Biochemist: An arginine stands out on one strand of our target, a transmembrane protein from Burkholderiales, possibly a single domain of it. It hydrogen-bonds with a loop of the starting minibinder and forms a salt bridge with its helix.

Target: MHTKIITLLRTTVGAAVAAAAFSGCSPKFDWRDFRSAEAPYAVLFPGKPATHTRSISLGGETVKMQMAAAEVDGVTFAVGAAEMADAAHAQAAIAAMKNTMVANIGGTVTSEKQASAAAASGGVSQQQQSIDVEAKGTRNGEALRLVGRFIAKDKRVYQLIVIGKDQHMVNDEIETFMRSFKLN

Starting binder: MRKIKVKVVERRNPDTGERYYYIEVYDDNGDELFDPGFAFPFKDDDEVDEFIEFLKEVFENKD

Computed backbone of the complex, before any changes:
């Protein structure tokens, strides 16, 4: 077993919000525009996102997944994007992506919705499929929640993930993230 | 900004014998942090090291 422990000391200055003020000093969620030219997409993150690209196995293919993520109060907001060999592989891959994410938290799906959309522009039809899921898990006696959207459009796949302890998951902010996602 | 602790765990695929790695990420209080890539195992230590630098940017280098 290889174990790496990396510890960097950080000082967090907590600002006490006076109850009488009700305005608070700064919002916990500092929404920022993010645009990926490579994938392409635009989305709002609740802080400054970091980016990374790594090779992963999806649906029997090795693909490069481009990742962007930000974290607030133990809740991670992330977008992953990859290009599959063709549209059929992309459509098959989003089910595998969903199953993998749910399984990795030992989760139980509490909601799942699938959608297919065709858009016509100038006589050209584009095919898009999506899977929206919510799942709950338990770790060390604490409730976890996963909110995911997995999209196949042409040969590209996208995953939108919000994950954290259920007590820290704020529905309005999760919806802000999910609704902000735009394909270009 | 906070500091993180990363635990790297080696596993073997029981069918192929291939080694792979996954990670667990924790804050100063021992609470788990959820990385955006924890669903995908790592092939080697170099890939893990690169991903750890990404996690520092996500969890430690925030504005």
């Amino acid at each position: 077993m290889h174990t790496k422990i990396i510890t960097l000391l950080r000082t967090t200055v907590g600002a006490a919000v006076a109850a009488a003020a009700f305005s608070g000093c700064s919002p916990k969620f500092d929404w920022r525009d993010f645009r990926s030219a490579e994938a392409p997409y635009a989305v709002l993150f609740p802080g400054k996102p970091a980016t990374h690209t790594r090779s992963i196995s999806l649906g029997g293919e090795t693909v490069k997944m481009q990742m962007a993520a930000a974290e607030v109060d133990g809740v991670t907001f992330a977008v992953g994007a990859a290009e599959m060999a063709d549209a059929a592989h992309a459509q098959a891959a989003i089910a595998a992506m969903k199953n993998t994410m749910v399984a990795n938290i030992g989760g139980t799906v509490t909601s799942e919705k699938q959608a297919s959309a065709a858009a016509a522009s100038g006589g050209v039809s584009q095919q898009q499929q999506s899977i929206d899921v919510e799942a709950k898990g338990t770790r060390n006696g604490e409730a976890l929640r996963l909110v995911g959207r997995f999209i196949a459009k042409d040969k590209r796949v996208y995953q939108l993930i919000v994950i954290g302890k259920d007590q820290h998951m704020v529905n309005d902010e999760i919806e802000t993230f999910m609704r902000s996602f735009k394909l270009n | 900004m906070r500091k993180i602790k990363v635990k790297v765990v080696e596993r073997r695929n029981p069918d192929t014998g291939e080694r792979y790695y996954y990670i667990e990420v924790y804050d100063d209080n021992g609470d788990e942090l959820f990385d955006p890539g924890f669903a995908f195992p790592f092939k080697d230590d170099d890939e893990v090291d690169e991903f750890i630098e990404f996690l520092k940017e996500v969890f430690e280098n925030k504005d």

Structural biologist: That is the target's R54. Every structure and binding change here is a computer prediction, with no measurement behind it.

Biochemist: The binder's helix rests F51 against target H52. Does F51L help, hurt or leave binding alone?

Structural biologist: It is predicted to be neutral, so we keep the parent sequence. Leucine only grazes target H52 and R54, suggesting the ring contributes little.

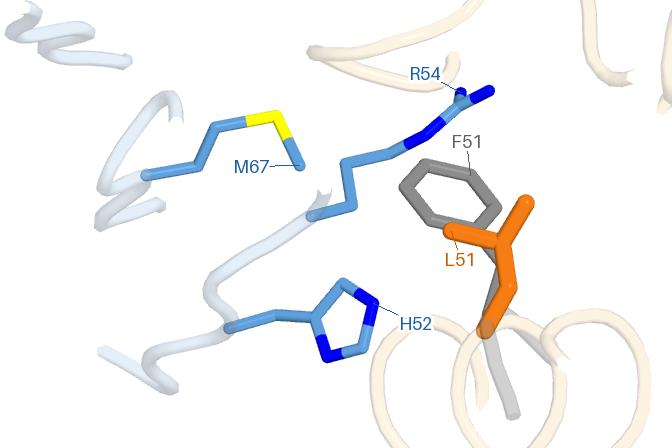
Binder mutation F51L near target H52, R54 and M67, with the old side chain gray, the new one orange and target residues blue. These views use one predicted model apiece and draw its polar contacts as dashes; the discussion ignores those that don't recur across predictions.

Biochemist: Loop residue A39 touches target M101 and N104. True or false: A39D binds about as well as the parent sequence?

Structural biologist: True, as modelled. Aspartate just brushes target N104, and binder F40 leaves target M65. Those contacts seem dispensable.

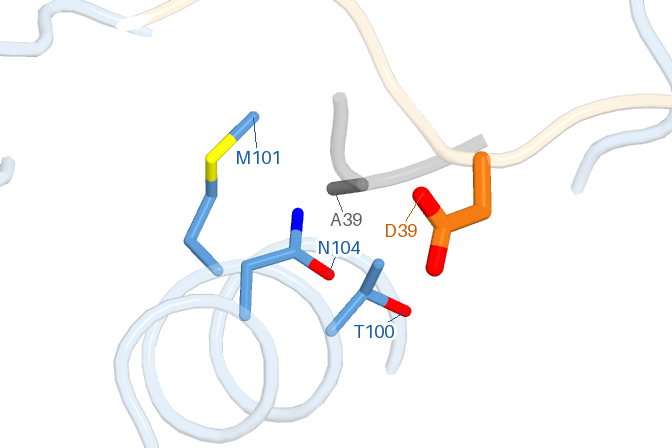
Binder A39D beside target T100, M101 and N104.

Biochemist: In that loop, P36 lies against target A69. Does P36E retain, exceed or fall short of the parent's binding?

Structural biologist: It should retain it. The binder shifts, and glutamate forms a salt bridge with target R139, a backbone hydrogen bond to N104, and contacts with I105 and I163. The rearrangement may simply trade one adequate fit for another.

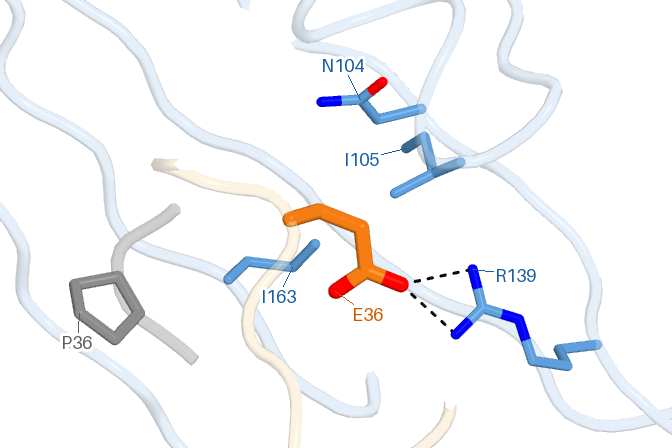
Binder P36E with target N104, I105, R139 and I163, the old binder overlaid on the new pose.

Biochemist: Loop residue D44 has no stable contact with the target. Would D44T hurt?

Structural biologist: No, it is predicted to help, and this variant becomes the parent sequence. Threonine makes no lasting contact either, and binder E47 loses its salt bridge to target R54. The contacts don't explain the gain.

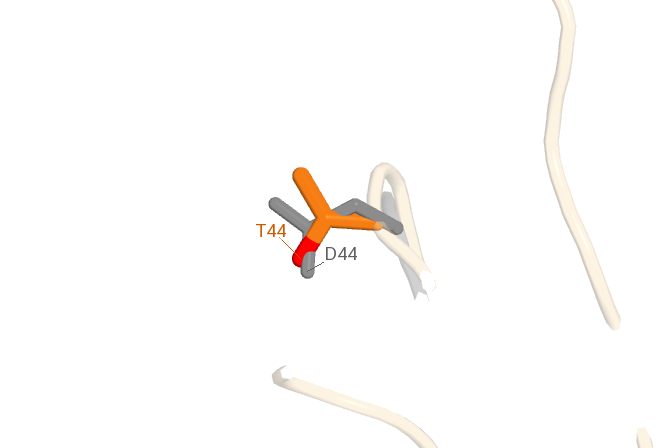
Binder D44T, with no target residue close enough to draw.

Biochemist: In this parent, the loop's P36 touches target A69 and T76, while F38 meets M101, Q159 and I161. How do you rate P36A with F38H?

Structural biologist: Neutral in the model. Histidine finds no steady partner, but the pose moves and alanine settles against target M101 and I161, perhaps compensating for the ring.

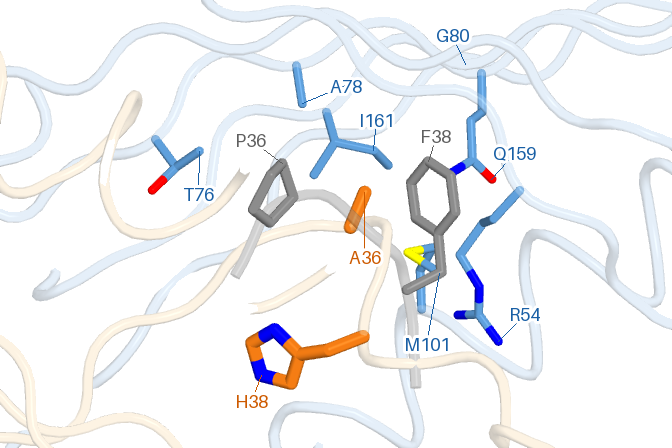
Binder P36A and F38H near target R54, T76, M101, Q159 and I161.

Biochemist: F40 makes a backbone hydrogen bond to target R54 and lies against I56 and T100. N61, in the closing loop, has no steady partner. Suppose I claim F40Y with N61K changes little?

Structural biologist: False; the variant is predicted to bind better and becomes the parent sequence. Tyrosine keeps those contacts, adds target L58 and M101, and hydrogen-bonds to Q159. A ring with a hydroxyl plausibly suits this greasy pocket with a polar partner. K61 stays unengaged, though the pair doesn't let us assign credit.

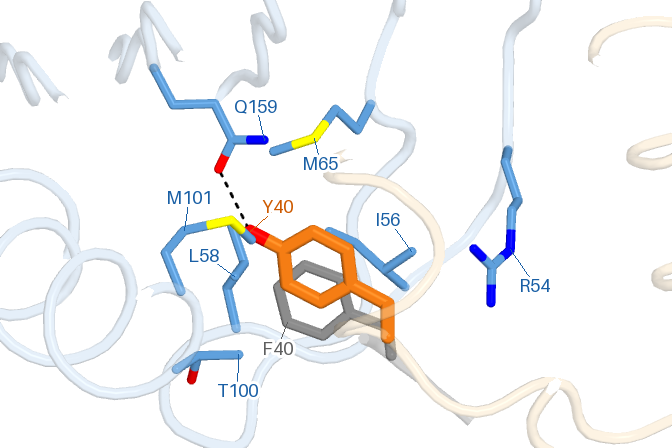
Binder F40Y among target R54, I56, L58, T100, M101 and Q159.

Biochemist: On the helix, F54 covers target A50, T51 and H52, while E57 grazes A50. Does F54S with E57L match, beat or trail the parent sequence?

Structural biologist: It trails far behind in predicted binding, and the model cannot place the binder reliably. Serine probably leaves that patch of strand uncovered, although E57L may share the blame.

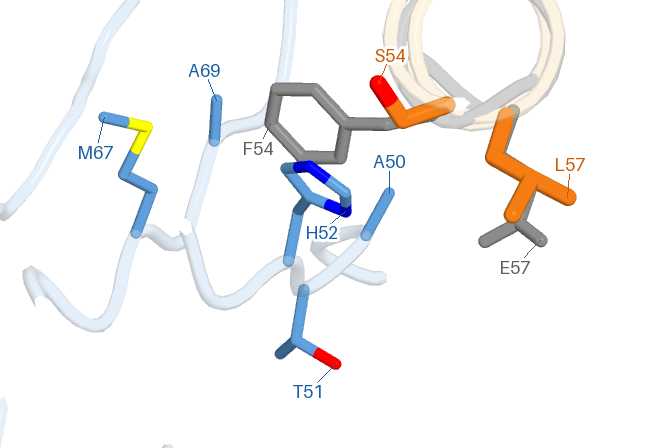
Binder F54S and E57L near target A50, T51 and H52, the variant overlaid on the earlier pose.

Biochemist: Loop residue L33 just brushes target G74. Would L33M hurt, combined with F54W over that same patch?

Structural biologist: Yes, it's predicted to hurt. Yet tryptophan adds target M67, A69 and a hydrogen bond to the backbone of A50, while methionine reaches E71. These extra contacts don't account for the loss, and either mutation could be responsible.

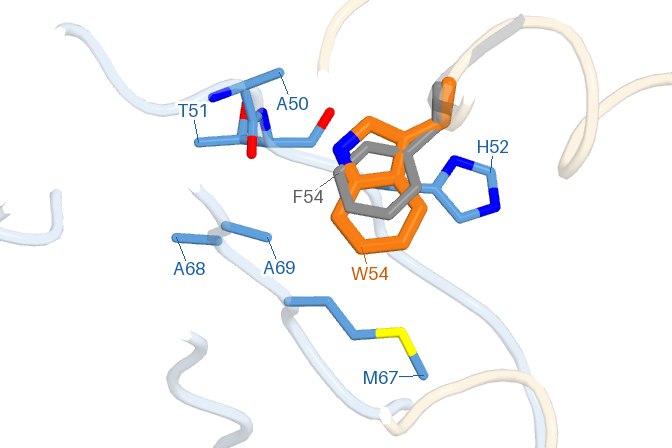
Binder F54W against target A50, T51, H52, M67 and A69.

Biochemist: The loop's D31 and E32 form salt bridges with target K165 and R139, respectively. Is D31N with E32Q helpful, harmful or neutral?

Structural biologist: Neutral, by prediction. Asparagine hydrogen-bonds to target K165 and glutamine to N140. Uncharged polar groups apparently serve as well here.

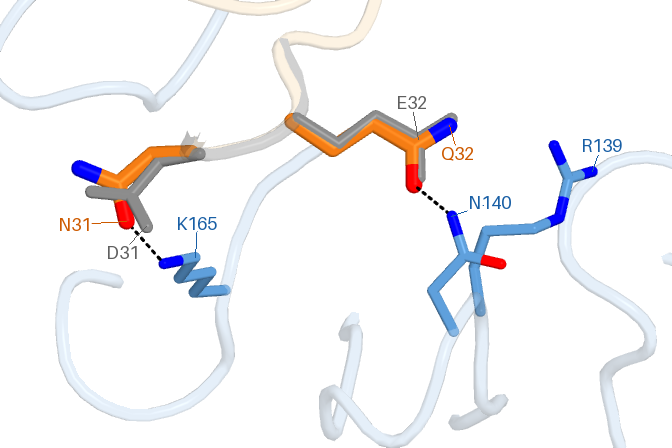
Binder D31N and E32Q beside target R139, N140 and K165.

Biochemist: Y40 sits among target I56, L58, T100 and M101, hydrogen-bonding to R54 and Q159. True or false: Y40L binds about equally?

Structural biologist: False; computed binding is far worse. Leucine keeps only target I56, the pose shifts, and binder P36 leaves target A78, M101 and I161. A shorter, branched side chain probably cannot span the pocket.

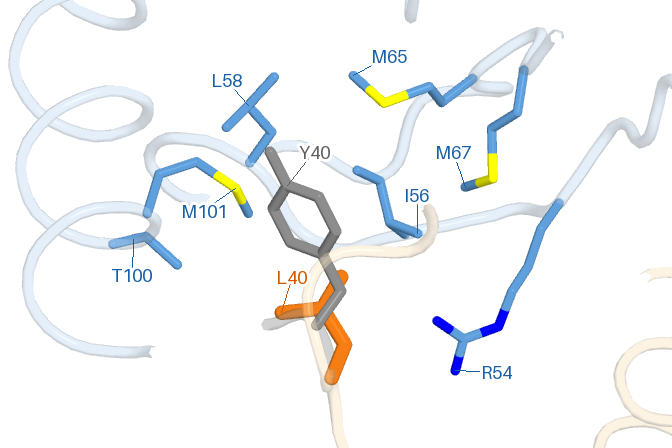
Binder Y40L among target R54, I56, L58, T100 and M101.

Biochemist: On the binder's strands, R11 has no steady partner and Y26 skims target N140. Where does R11K with Y26F stand against the parent sequence?

Structural biologist: It is expected to retain binding. Neither new residue holds a target contact, consistent with conservative changes outside the main interface.

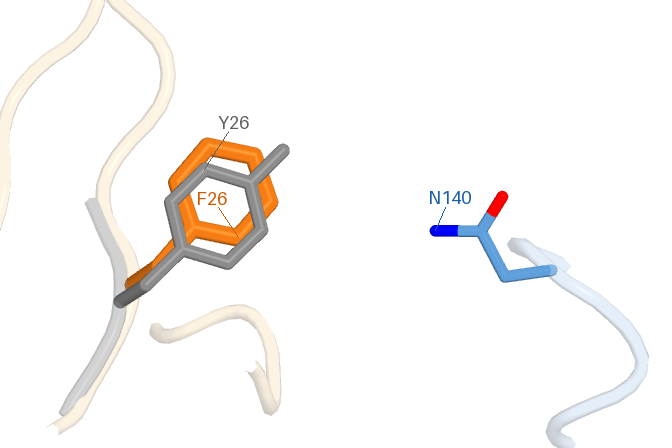
Binder Y26F near target N140.

Biochemist: Back to L33, with its glancing contact at target G74. Would L33N hurt?

Structural biologist: No, the model suggests no real effect. The binder moves and asparagine hydrogen-bonds to target R139, while binder D31 and E32 lose their salt bridges. This polar edge seems to accept several arrangements.

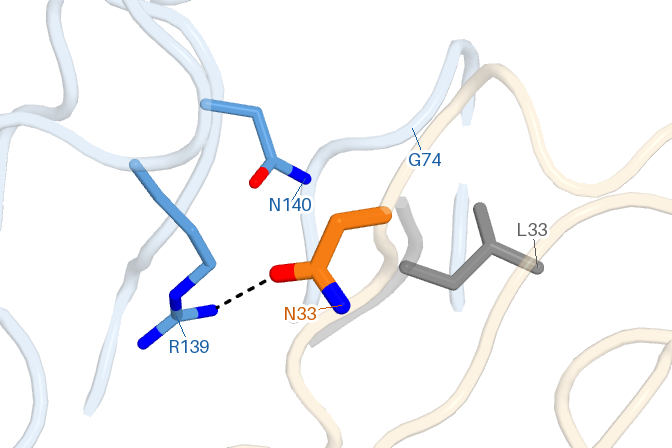
Binder L33N near target G74, R139 and N140.

Biochemist: Along the helix, F54 covers target A50 through H52, and V58 meets A69 and A70. How do you rate F54I with V58Y?

Structural biologist: Predicted binding suffers. Isoleucine keeps only target H52. Tyrosine moves to A50 and E71, hydrogen-bonding to the latter's backbone. Lost coverage or added bulk could be responsible; the pair doesn't separate them.

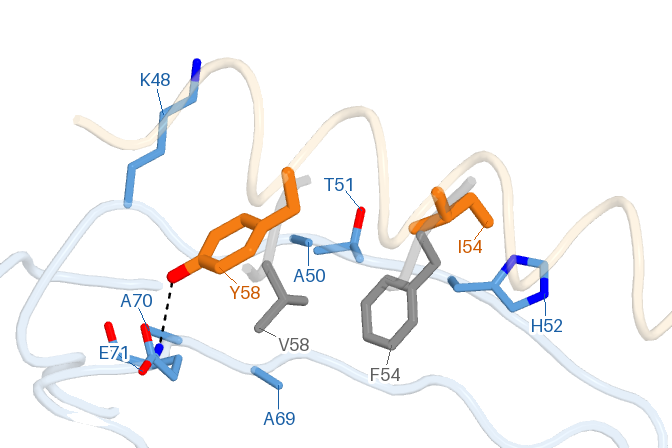
Binder F54I and V58Y along target A50, H52, A69, A70 and E71.

Biochemist: F38 now only grazes target N104, while Y40 reaches from I56 to Q159. Is it true that F38N with Y40M binds like the parent sequence?

Structural biologist: No, it is modelled to bind worse. Asparagine still grazes target N104, but methionine keeps just I56 and the backbone bond to R54. The underfilled pocket is the likelier cause.

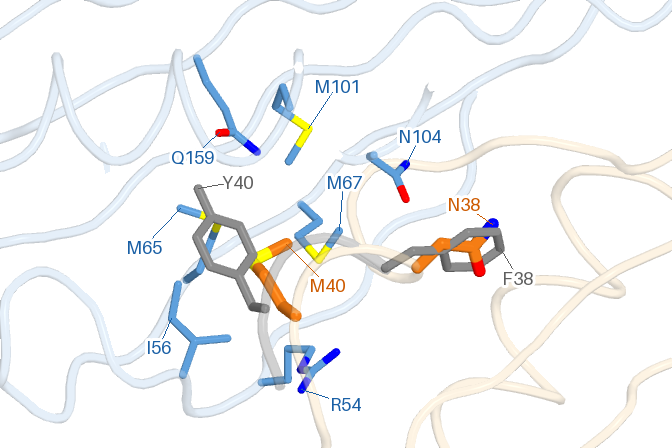
Binder F38N and Y40M near target R54, I56, M101, N104 and Q159.

Biochemist: K61 has no lasting target contact. Does K61R retain, exceed or fall short of the parent's binding?

Structural biologist: It retains it in the prediction. Arginine comes near target K48, a like charge, with no evident penalty, perhaps because this loop is peripheral.

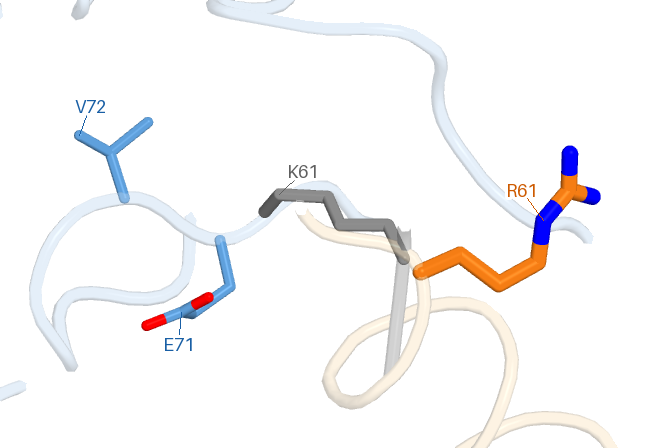
Binder K61R near target E71 and V72.

Biochemist: Would Y40M alone hurt, replacing the ring that touches target I56, L58, T100 and M101 and hydrogen-bonds to Q159?

Structural biologist: Yes, weaker binding is predicted, so this mutation is enough without F38N. Again only target I56 and the backbone bond to R54 remain, and binder P36 slips from its contacts. Flexible methionine seems a poor substitute for the ring and hydroxyl.

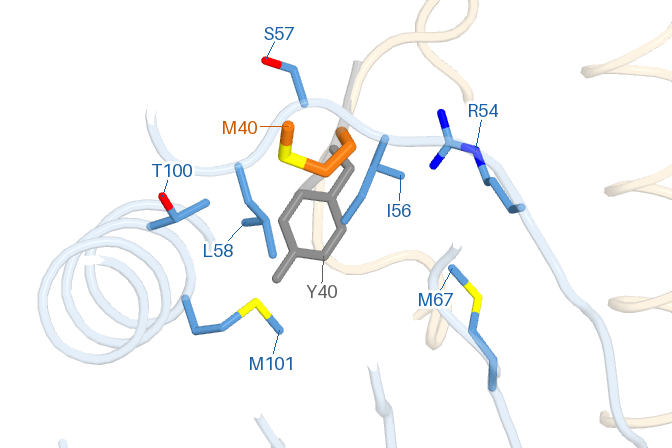
Binder Y40M among target R54, I56, L58, T100 and M101.

Biochemist: And Y40G, at that same pocket and its bonds to target R54 and Q159: helpful, harmful or neutral?

Structural biologist: Very harmful, the model says. Glycine scarcely reaches target R54, the pose shifts, and binder P36 is again displaced. Removing the side chain likely empties the pocket and loosens the loop.

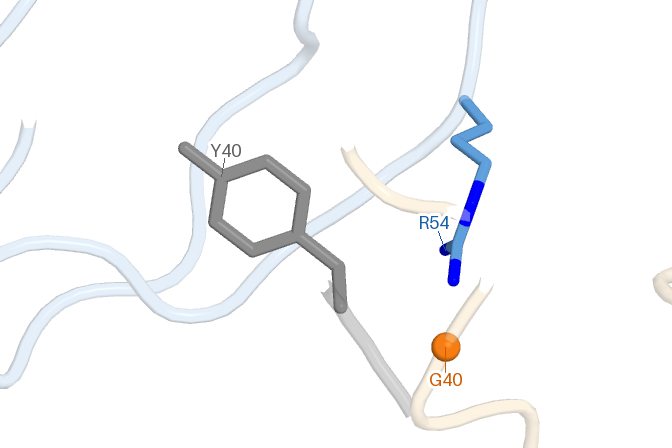
Binder Y40G beside target R54, the old binder overlaid on the new pose.

Biochemist: Which design comes out best overall?

Structural biologist: The one carrying D44T, F40Y and N61K. It is predicted to bind far better than the start, with a confidently modelled interface.

Final binder: MRKIKVKVVERRNPDTGERYYYIEVYDDNGDELFDPGFAYPFKTDDEVDEFIEFLKEVFEKKD

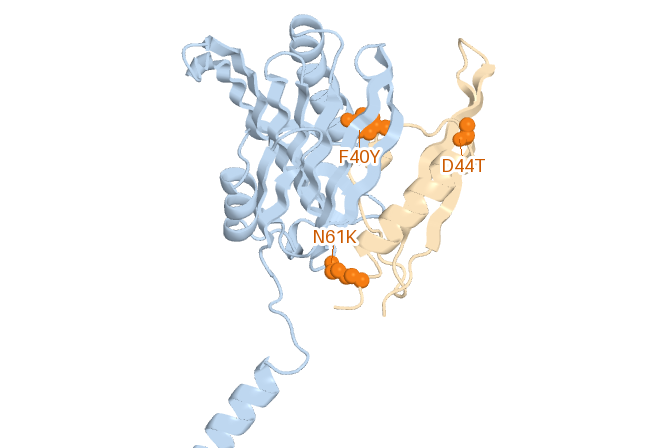
The final complex, target pale blue and binder pale orange, with side chains changed from the start as orange spheres.

Biochemist: So what does this target want from a binder?

Structural biologist: The predictions favor tyrosine at binder position 40, filling the pocket of target I56, L58, T100 and M101 and hydrogen-bonding to Q159, while the loop's backbone holds target R54. Leucine, methionine and glycine there all weaken predicted binding.

They also favor phenylalanine at binder 54, over target A50 through H52. Every variant replacing it fares worse, although each carries a second mutation. Binder F34, against target L144 and I163, and V58, against A69 and A70, add nonpolar packing, but neither is tested alone. Threonine is preferred to aspartate at binder 44, for unclear reasons.

Binder positions 31 to 33 accept uncharged polar residues, and 36, 39 and 51 tolerate the substitutions tried. Extra salt bridges or contacts bring no automatic gain in the model, so avoid pursuing them at the expense of the rings at 40 and 54.